The target was the ribonuclease P protein component from Clostridia: MVMKKTKMLKKNYEFKKVLTKGKCFSGKYIMAFIQKNNSKRLNFLGLAISTKVCKAVGRNRLKRLIRESYLLEESKIPEGYSIVFLWNKREKPENAYFKNIYDDVKKIFSKAELYSEKG

The starting antibody Fv, with heavy (HC) and light (LC) chains each numbered sequentially: VH: QVQLVQSGAEVKKPGSSVKVSCKASGGSSSFGFSHWVRQAPGQGLEYLGYIFMDIDLKNYNEKFKGRVTITADKSTSTAYMELSSLRSEDTAVYYCAREENSYSGIDKFYWGQGTMVTVSS VL: DVVMTQSPLSLPVTLGQPASISCRSSQSDEDYFPDEGLYWFQQRPGQSPRRLIYKISIRDSGVPDRFSGSGSGTDFTLKISRVEAEDVGVYYCMQDHDEPDTFGQGTKLEIK

Folding the sequences together gives this model.
């Protein structure tokens, strides 16, 4: 499974910039902050799950579900966006199922108008 | 209107620790970044670090690494800064500040009243 | 760390006259997240700081329009078109483009 036009955010200041300057869109289980950046060729993806949600193994599982859901939609959205996904703390980690998370990613991208280049 | 109220002044001995609290009140929007800044008497502002209260996203100024711990309790809308192994040069007013997200509808930066920490023998 | 250098450090001004404060960054950081992370804060005597300007040039709410910010690259300026008595205090620039956030030394504005 290979990301074609997306790099992962790694440094705290990269997350801080998106969380400060991006617009927030919510699904039921996850939310995302989305900021248009100056890149013409790349998107940037951050996955930030609070340690208060669950332990490290559980957080890695949640991150995988989100990353896999993003990969299915990567080719359908434009370049030049930085995206940080967060877990909605009102939801339990055991409700994290691929179908739930994938539906949320699509809902979030629709709300952010990332699909709407064709109108 | 959001107000940030900090804990009261403290006098500490060298080698001890101090924990300053910063509670947001008077509004529904207390999310965002909680920042900590200090100001030694007659001197400028010095950045200590931040925490994003919703997740475990934080960073500390490297100058203070190992001595500064920043935490938050979202249920009480309170952030905390703890400085350990205190020295006389840590004598300063310690400020908390909140930075709201640009799209939150509350595009503001709020400061607490400051907490004087005096380190003396 | 990014060093922010302010000039002048002391600025006596006659009431009603313009004032200008310079801030220079030790780095022109061109990372792929250009977010214009340059701020100006005002600290009046005996008070906590207050943000005046964010994103180089955008005034915070409630900040009078006599305050303006400008600049690019490594060189930034805060201008006050007509200084009033209430403007007395210390002005700090700050960058949040690279960690840690850092402040300039401060510029003390006084009425002469």
């Amino acid at each position: 499974m290979v990301m074609k036009k997306t790099k992962m955010l790694k440094k705290n200041y990269e997350f801080k910039k998106v969380l400060t300057k991006g617009k927030c869109f919510s699904g039921k289980y996850i939310m995302a902050f989305i900021q248009k950046n100056n890149s013409k060729r790349l998107n940037f993806l951050g996955l930030a799950i609070s340690t208060k949600v669950c332990k490290a193994v559980g957080r890695n599982r949640l991150k995988r579900l989100i990353r896999e859901s993003y990969l299915l939609e990567e080719s359908k959205i434009p370049e030049g966006y930085s995206i940080v996904f967060l877990w909605n703390k009102r939801e339990k980690p055991e409700n994290a199922y691929f179908k739930n998370i994938y539906d949320d990613v699509k809902k979030i991208f629709s709300k952010a108008e990332l699909y709407s280049e064709k109108g | 209107q959001v107000q940030l109220v900090q804990s009261g002044a403290e006098v500490k001995k060298p080698g001890s620790s101090v924990k300053v609290s910063c509670k947001a009140s008077g509004g529904s929007s207390s999310f965002g970044f909680s920042h900590w800044v200090r100001q030694a008497p007659g001197q400028g502002l010095e950045y200590l670090g931040y925490i994003f209260m919703d997740i475990d996203l934080k960073n500390y100024n490297e100058k203070f690494k190992g001595r500064v711990t920043i935490t938050a309790d979202k249920s009480t809308s309170t952030a905390y800064m703890e400085l350990s192994s205190l020295r006389s040069e840590d004598t300063a007013v310690y400020y908390c500040a909140r930075e709201e997200n640009s799209y939150s509808g509350i595009d503001k930066f709020y400061w607490g009243q400051g907490t004087m920490v005096t380190v003396s023998s | 760390d990014v060093v922010m250098t302010q000039s002048p450090l002391s600025l006596p001004v006659t009431l009603g006259q313009p004032a200008s404060i310079s801030c220079r960054s030790s780095q022109s950081d061109e990372d792929y997240f250009p977010d214009e992370g340059l701020y100006w804060f005002q600290q009046r005597p005996g008070q906590s700081p207050r943000r005046l300007i964010y994103k180089i040039s955008i005034r915070d709410s409630g900040v009078p329009d006599r305050f303006s910010g400008s600049g690019s690259g490594t060189d930034f300026t805060l201008k006050i078109s007509r200084v009033e008595a209430e403007d007395v205090g210390v002005y700090y620039c700050m960058q949040d483009h690279d960690e840690p956030d850092t402040f300039g030394q401060g510029t003390k504005l006084e009425i002469k």

All structures and binding changes were computed from modelled interfaces rather than measured.

The first design, HC Asn101→His + HC Tyr103→Gly + LC Tyr32→Gly, was predicted to be neutral. In a shifted pose, HC His101 met target Phe33, replacing the asparagine's hydrogen bonds to the target backbone at Leu19, Thr20 and Gly22. The glycines gave up contacts with target Gly22, Lys23 and Phe44, suggesting that neither tyrosine was essential.

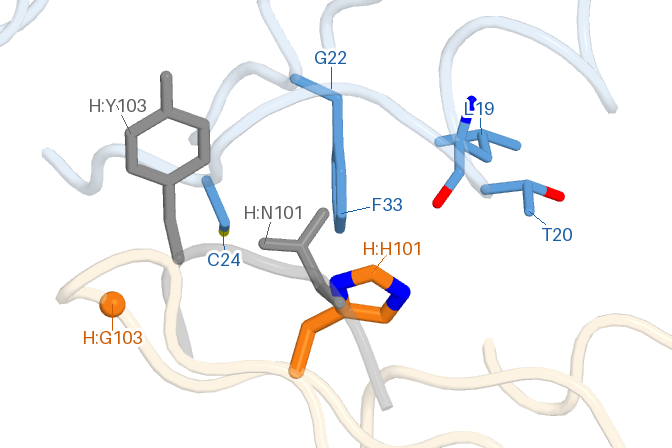
HC Asn101→His + HC Tyr103→Gly near target Leu19, Thr20, Gly22 and Phe33, with the old binder overlaid on the new pose (old side chains gray, new orange, target blue). Only one of the repeated predictions is pictured each time, with dashes for its possible hydrogen bonds; some don't hold up in repeat predictions, and the text doesn't count them.

LC Phe33→Leu + LC Pro34→Ser ranked level with the start, which remained the working design. The smaller leucine kept target Leu9, Glu14 and Phe44 but lost Lys17, while serine only grazed the proline's partner, target Asn38.

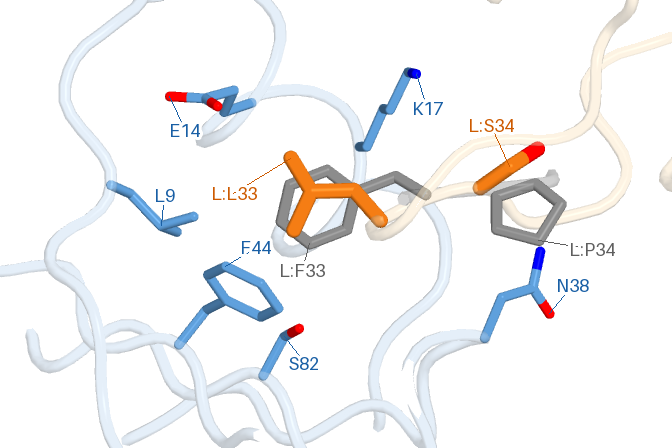
LC Phe33→Leu + LC Pro34→Ser with target Leu9, Glu14, Lys17, Asn38 and Phe44.

HC Phe33→Lys + HC Tyr103→Phe ranked far lower and yielded no reliable pose. HC Phe33 had rested against target Lys16 and Leu19, so a positive charge there was plausibly unfavorable, although the mutations were not separated.

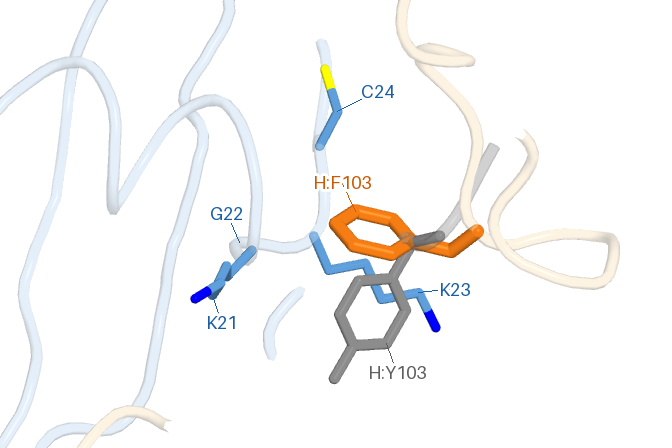
HC Tyr103→Phe, overlaid on the earlier pose, beside target Lys21 through Cys24.

LC Asp35→Glu left predicted binding essentially unchanged. The longer acid lost both the contact with target Lys17 and the salt bridge to Lys21, implying that these contributed little here.

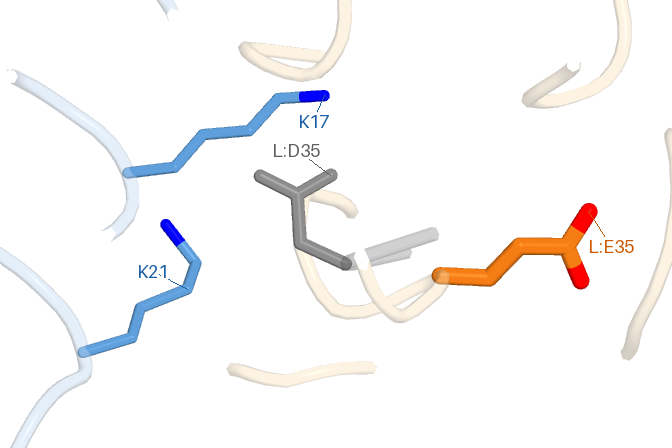
LC Asp35→Glu with target Lys17 and Lys21.

HC Asp54→Tyr was predicted to bind much more tightly and became the working design. Aspartate had merely brushed target Ser50. Tyrosine lay against target Leu86 and Lys89, hydrogen-bonded to the backbone of Trp87 and Lys89, and engaged Lys89 through its own backbone. A ring with a polar tip appeared well suited to this mix of nonpolar surface and exposed backbone.

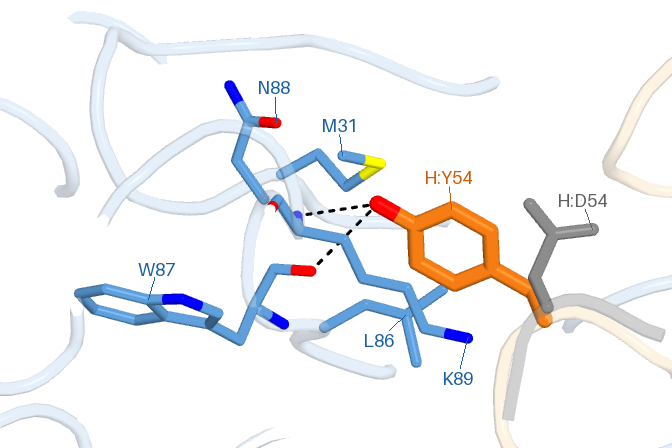
HC Asp54→Tyr with target Met31 and Leu86 through Lys89.

LC Pro34→Ser + LC His97→Phe ranked higher, and both were kept. Serine, which unlike proline can donate hydrogen bonds, bonded to target Gln35, engaged Asn38 through its backbone and contacted Lys17. Phenylalanine lost the histidine's hydrogen bonds to target Lys17, which gained a salt bridge with LC Asp29. Because the same serine had appeared in a neutral design, its value may have depended on context.

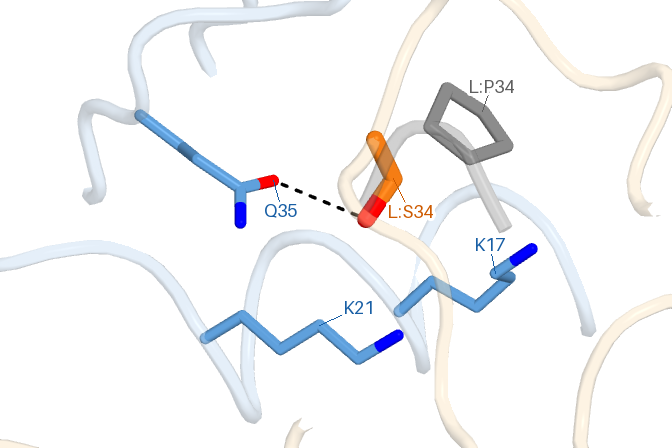
LC Pro34→Ser near target Lys17, Lys21 and Gln35, with the old binder overlaid on the new pose.

HC Ser102→Thr + LC Tyr32→Pro + LC Phe33→Leu was predicted to bind more weakly. Threonine lost the serine's hydrogen bonds to target Thr20, and leucine lost target Lys17 and Ser82. The LC Asp29 salt bridge also disappeared. Proline preserved the backbone bonds to target Asn38 and Ser39, making it a less likely cause.

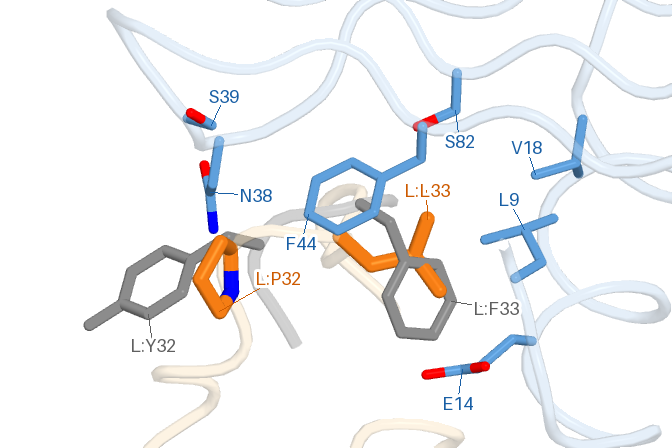
LC Tyr32→Pro + LC Phe33→Leu with target Leu9, Asn38, Ser39, Phe44 and Ser82.

HC Tyr54→Asn + HC Ser102→Asn was predicted to be strongly deleterious. HC Asn54 replaced the tyrosine's network with a backbone hydrogen bond to target Ser50, and HC Asn102 released target Thr20. Given the earlier gain from tyrosine alone, its removal probably dominated.

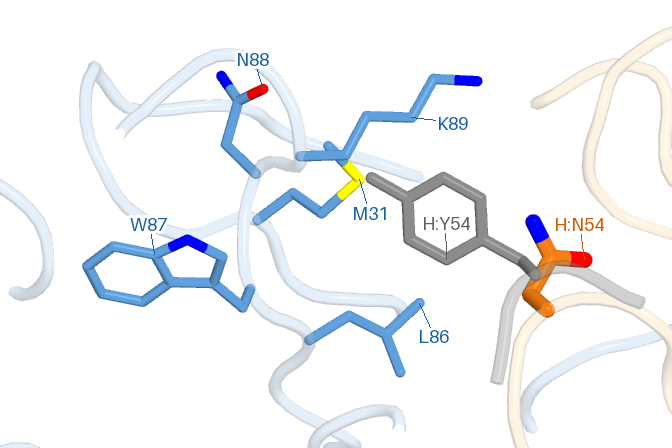
HC Tyr54→Asn with target Met31 and Leu86 through Lys89.

HC Asn101→Asp + LC Asp29→Ser + LC Ser34→His ranked far lower. The original residues had bonded to the target backbone around Thr20, to Lys17, and to Gln35 and Asn38, respectively. The variant could not be placed with confidence, leaving the cause unresolved.

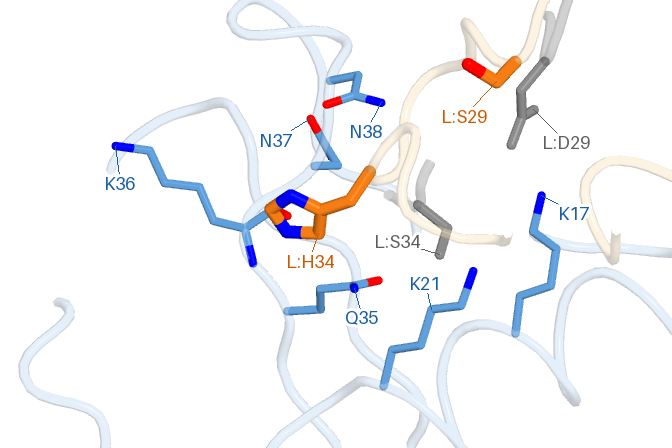
LC Asp29→Ser + LC Ser34→His, overlaid on the earlier pose, near target Lys17, Gln35 and Asn38.

HC Glu99→Gln + HC Gly105→Asp + LC Tyr32→Pro was predicted to be beneficial and became the working design. Glutamine, whose amide supplies a donor that glutamate lacks, added a hydrogen bond to the target Thr20 backbone. Proline retained the backbone pairing with target Asn38 and Ser39 and reached Phe44, while aspartate scarcely met target Lys23. Together, the gains apparently outweighed lost backbone bonds from HC Lys58 and HC Ser102.

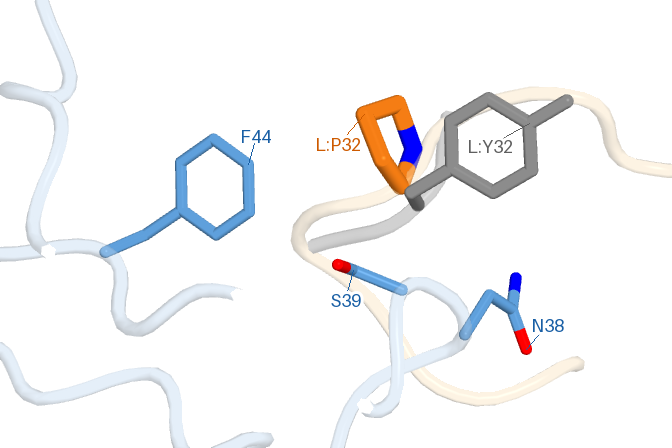
LC Tyr32→Pro with target Asn38, Ser39 and Phe44.

HC Asp105→Ser + LC Phe33→Leu + LC Asp35→Ile ranked about the same. Serine made no lasting contact, and leucine again lost target Lys17 and Ser82. Isoleucine exchanged backbone bonds to target Lys21 and Gln35 for packing along Lys36 through Asn38, possibly compensating.

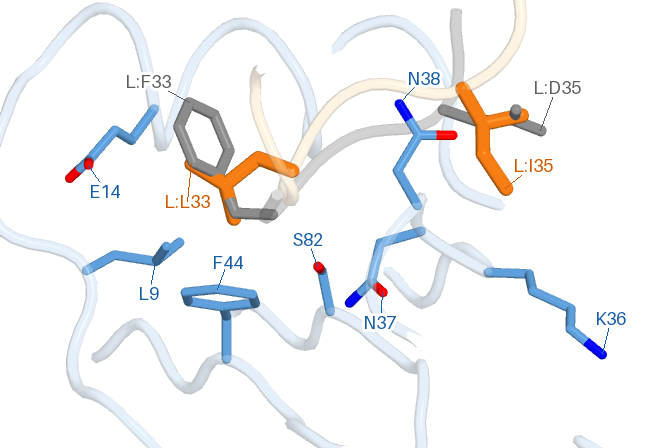
LC Phe33→Leu + LC Asp35→Ile with target Leu9, Lys36 through Asn38, and Phe44.

HC Tyr103→Ser + LC Asp35→Pro was predicted to be neutral. Replacing a loosely engaged tyrosine, serine paired backbones with target Cys24 and contacted Phe25. Proline kept the bonds to target Lys21 and Gln35 and added contact with Asn37 and Asn38, but other LC backbone bonds were lost.

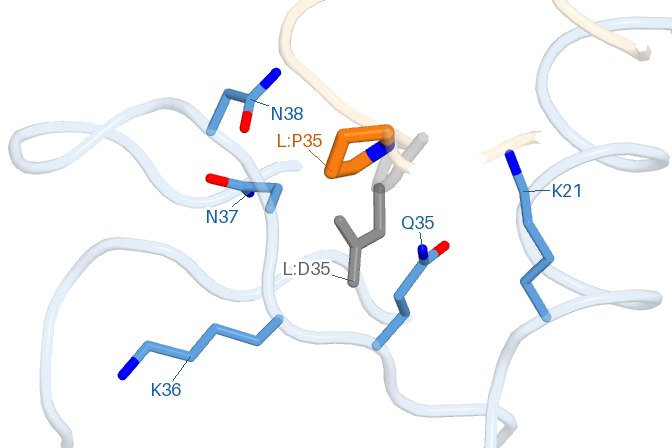
LC Asp35→Pro with target Lys21 and Gln35 through Asn38.

LC Asp96→Lys was predicted to bind much more weakly. Aspartate had formed a salt bridge with target Lys21 and backbone hydrogen bonds to Tyr13 and Lys17. Lysine lost these and sat near target Lys16, consistent with repulsion from this lysine-rich helix.

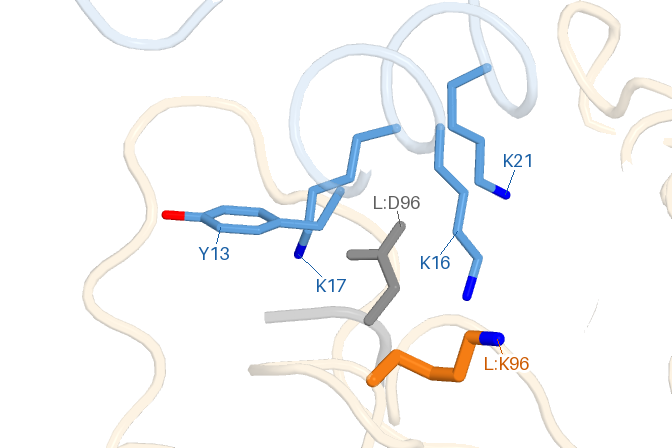
LC Asp96→Lys with target Tyr13, Lys16, Lys17 and Lys21.

HC Gln99→Tyr + LC Pro32→Ala + LC Lys55→Asn ranked lower. Tyrosine preserved the glutamine's interactions with target Thr20, so the LC mutations were likelier causes. The more flexible alanine lost the backbone pairing with target Asn38, and the shorter asparagine lost the lysine's hydrogen bond and close contact with target Lys21.

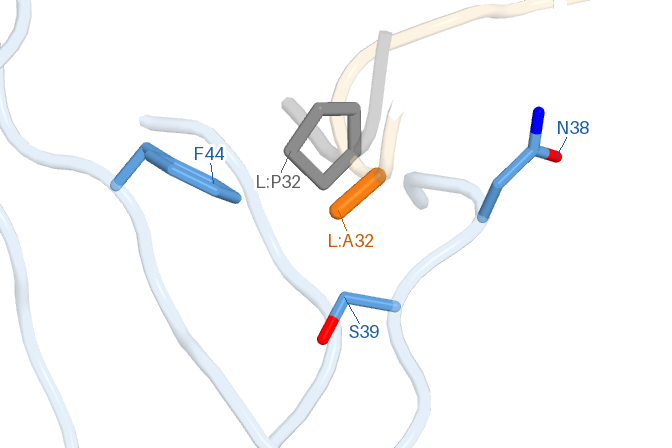
LC Pro32→Ala with target Asn38, Ser39 and Phe44.

LC Asp35→Asn + LC Glu99→Met ranked alongside the working design. Asparagine kept the backbone bond to target Lys21 and traded Gln35 for Lys36 and Asn37. Methionine still touched target Tyr13, though without the earlier hydrogen bond. Neither charge seemed necessary.

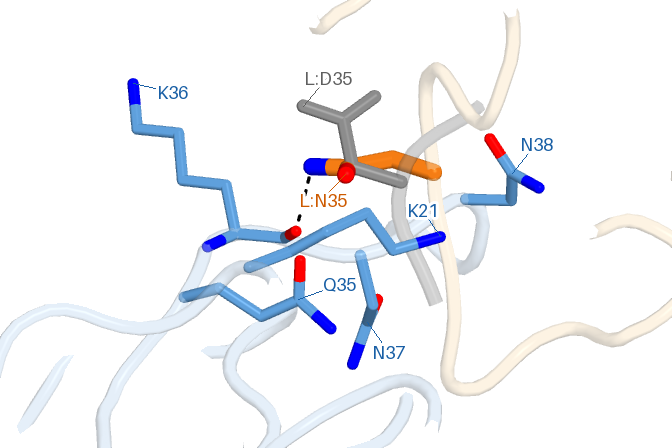
LC Asp35→Asn with target Lys21 and Gln35 through Asn38.

HC Leu57→Val + LC Asp101→Gly was predicted to be highly deleterious. Leucine had covered target Asn12, Phe15 and Lys16, whereas the shorter valine only skimmed Asn12 and Phe15. Glycine removed a salt bridge to target Lys16. Either loss could have driven the decline, despite a new bridge from LC Asp96 to that lysine.

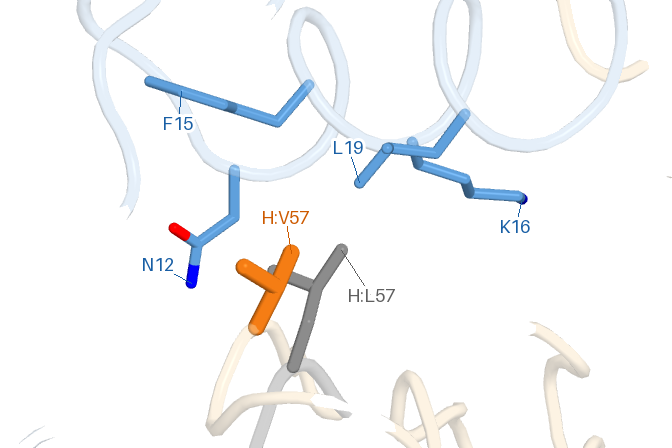
HC Leu57→Val with target Asn12, Phe15, Lys16 and Leu19.

HC Phe31→Leu + HC Asn101→Leu was predicted to bind more tightly and was retained. HC Leu31 kept target Met31 but released Cys24 and Phe33. HC Leu101 gave up a hydrogen bond to target Gly22 and lay against Leu19 as well as Phe33, plausibly suiting that hydrophobic patch. HC Asp56 also gained hydrogen bonds to target Ser50 and Thr51. Neither mutation was tested alone.

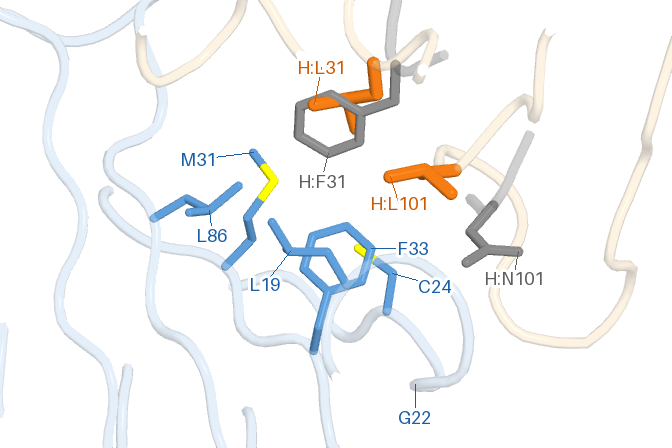
HC Phe31→Leu + HC Asn101→Leu with target Leu19, Gly22, Cys24, Met31 and Phe33.

This design was the best overall, ranking far higher than the start with a confidently predicted interface: VH: QVQLVQSGAEVKKPGSSVKVSCKASGGSSSLGFSHWVRQAPGQGLEYLGYIFMYIDLKNYNEKFKGRVTITADKSTSTAYMELSSLRSEDTAVYYCARQELSYSDIDKFYWGQGTMVTVSS VL: DVVMTQSPLSLPVTLGQPASISCRSSQSDEDPFSDEGLYWFQQRPGQSPRRLIYKISIRDSGVPDRFSGSGSGTDFTLKISRVEAEDVGVYYCMQDFDEPDTFGQGTKLEIK

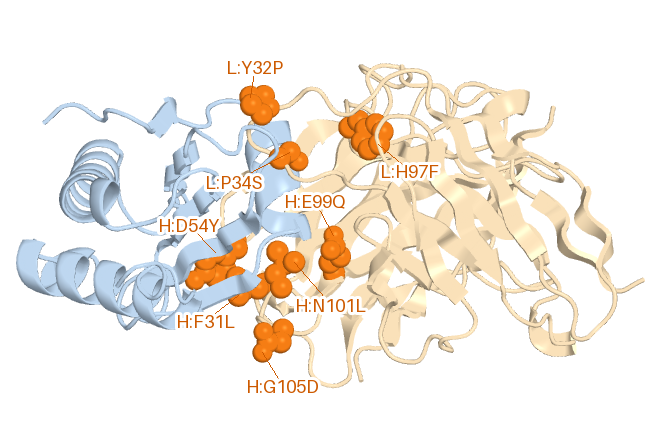
The final complex, with target pale blue, binder pale orange and mutated side chains as orange spheres.

Overall, the predictions most clearly favored tyrosine at HC 54 against target Leu86 through Lys89, and an acid at LC 96 facing the lysine-rich helix. Combined mutations also supported hydrophobic HC Phe33, Leu57 and Leu101 around target Phe15 and Leu19, acidic LC Asp29 and Asp101 beside target Lys17 and Lys16, and hydrogen bonding from HC Gln99, LC Pro32 and LC Ser34. LC 35 tolerated varied side chains, and HC 103 did not appear to need a ring. The predictions disfavored lysine near target Lys16, small polar residues at HC 54, and shortening HC Leu57 while removing LC Asp101.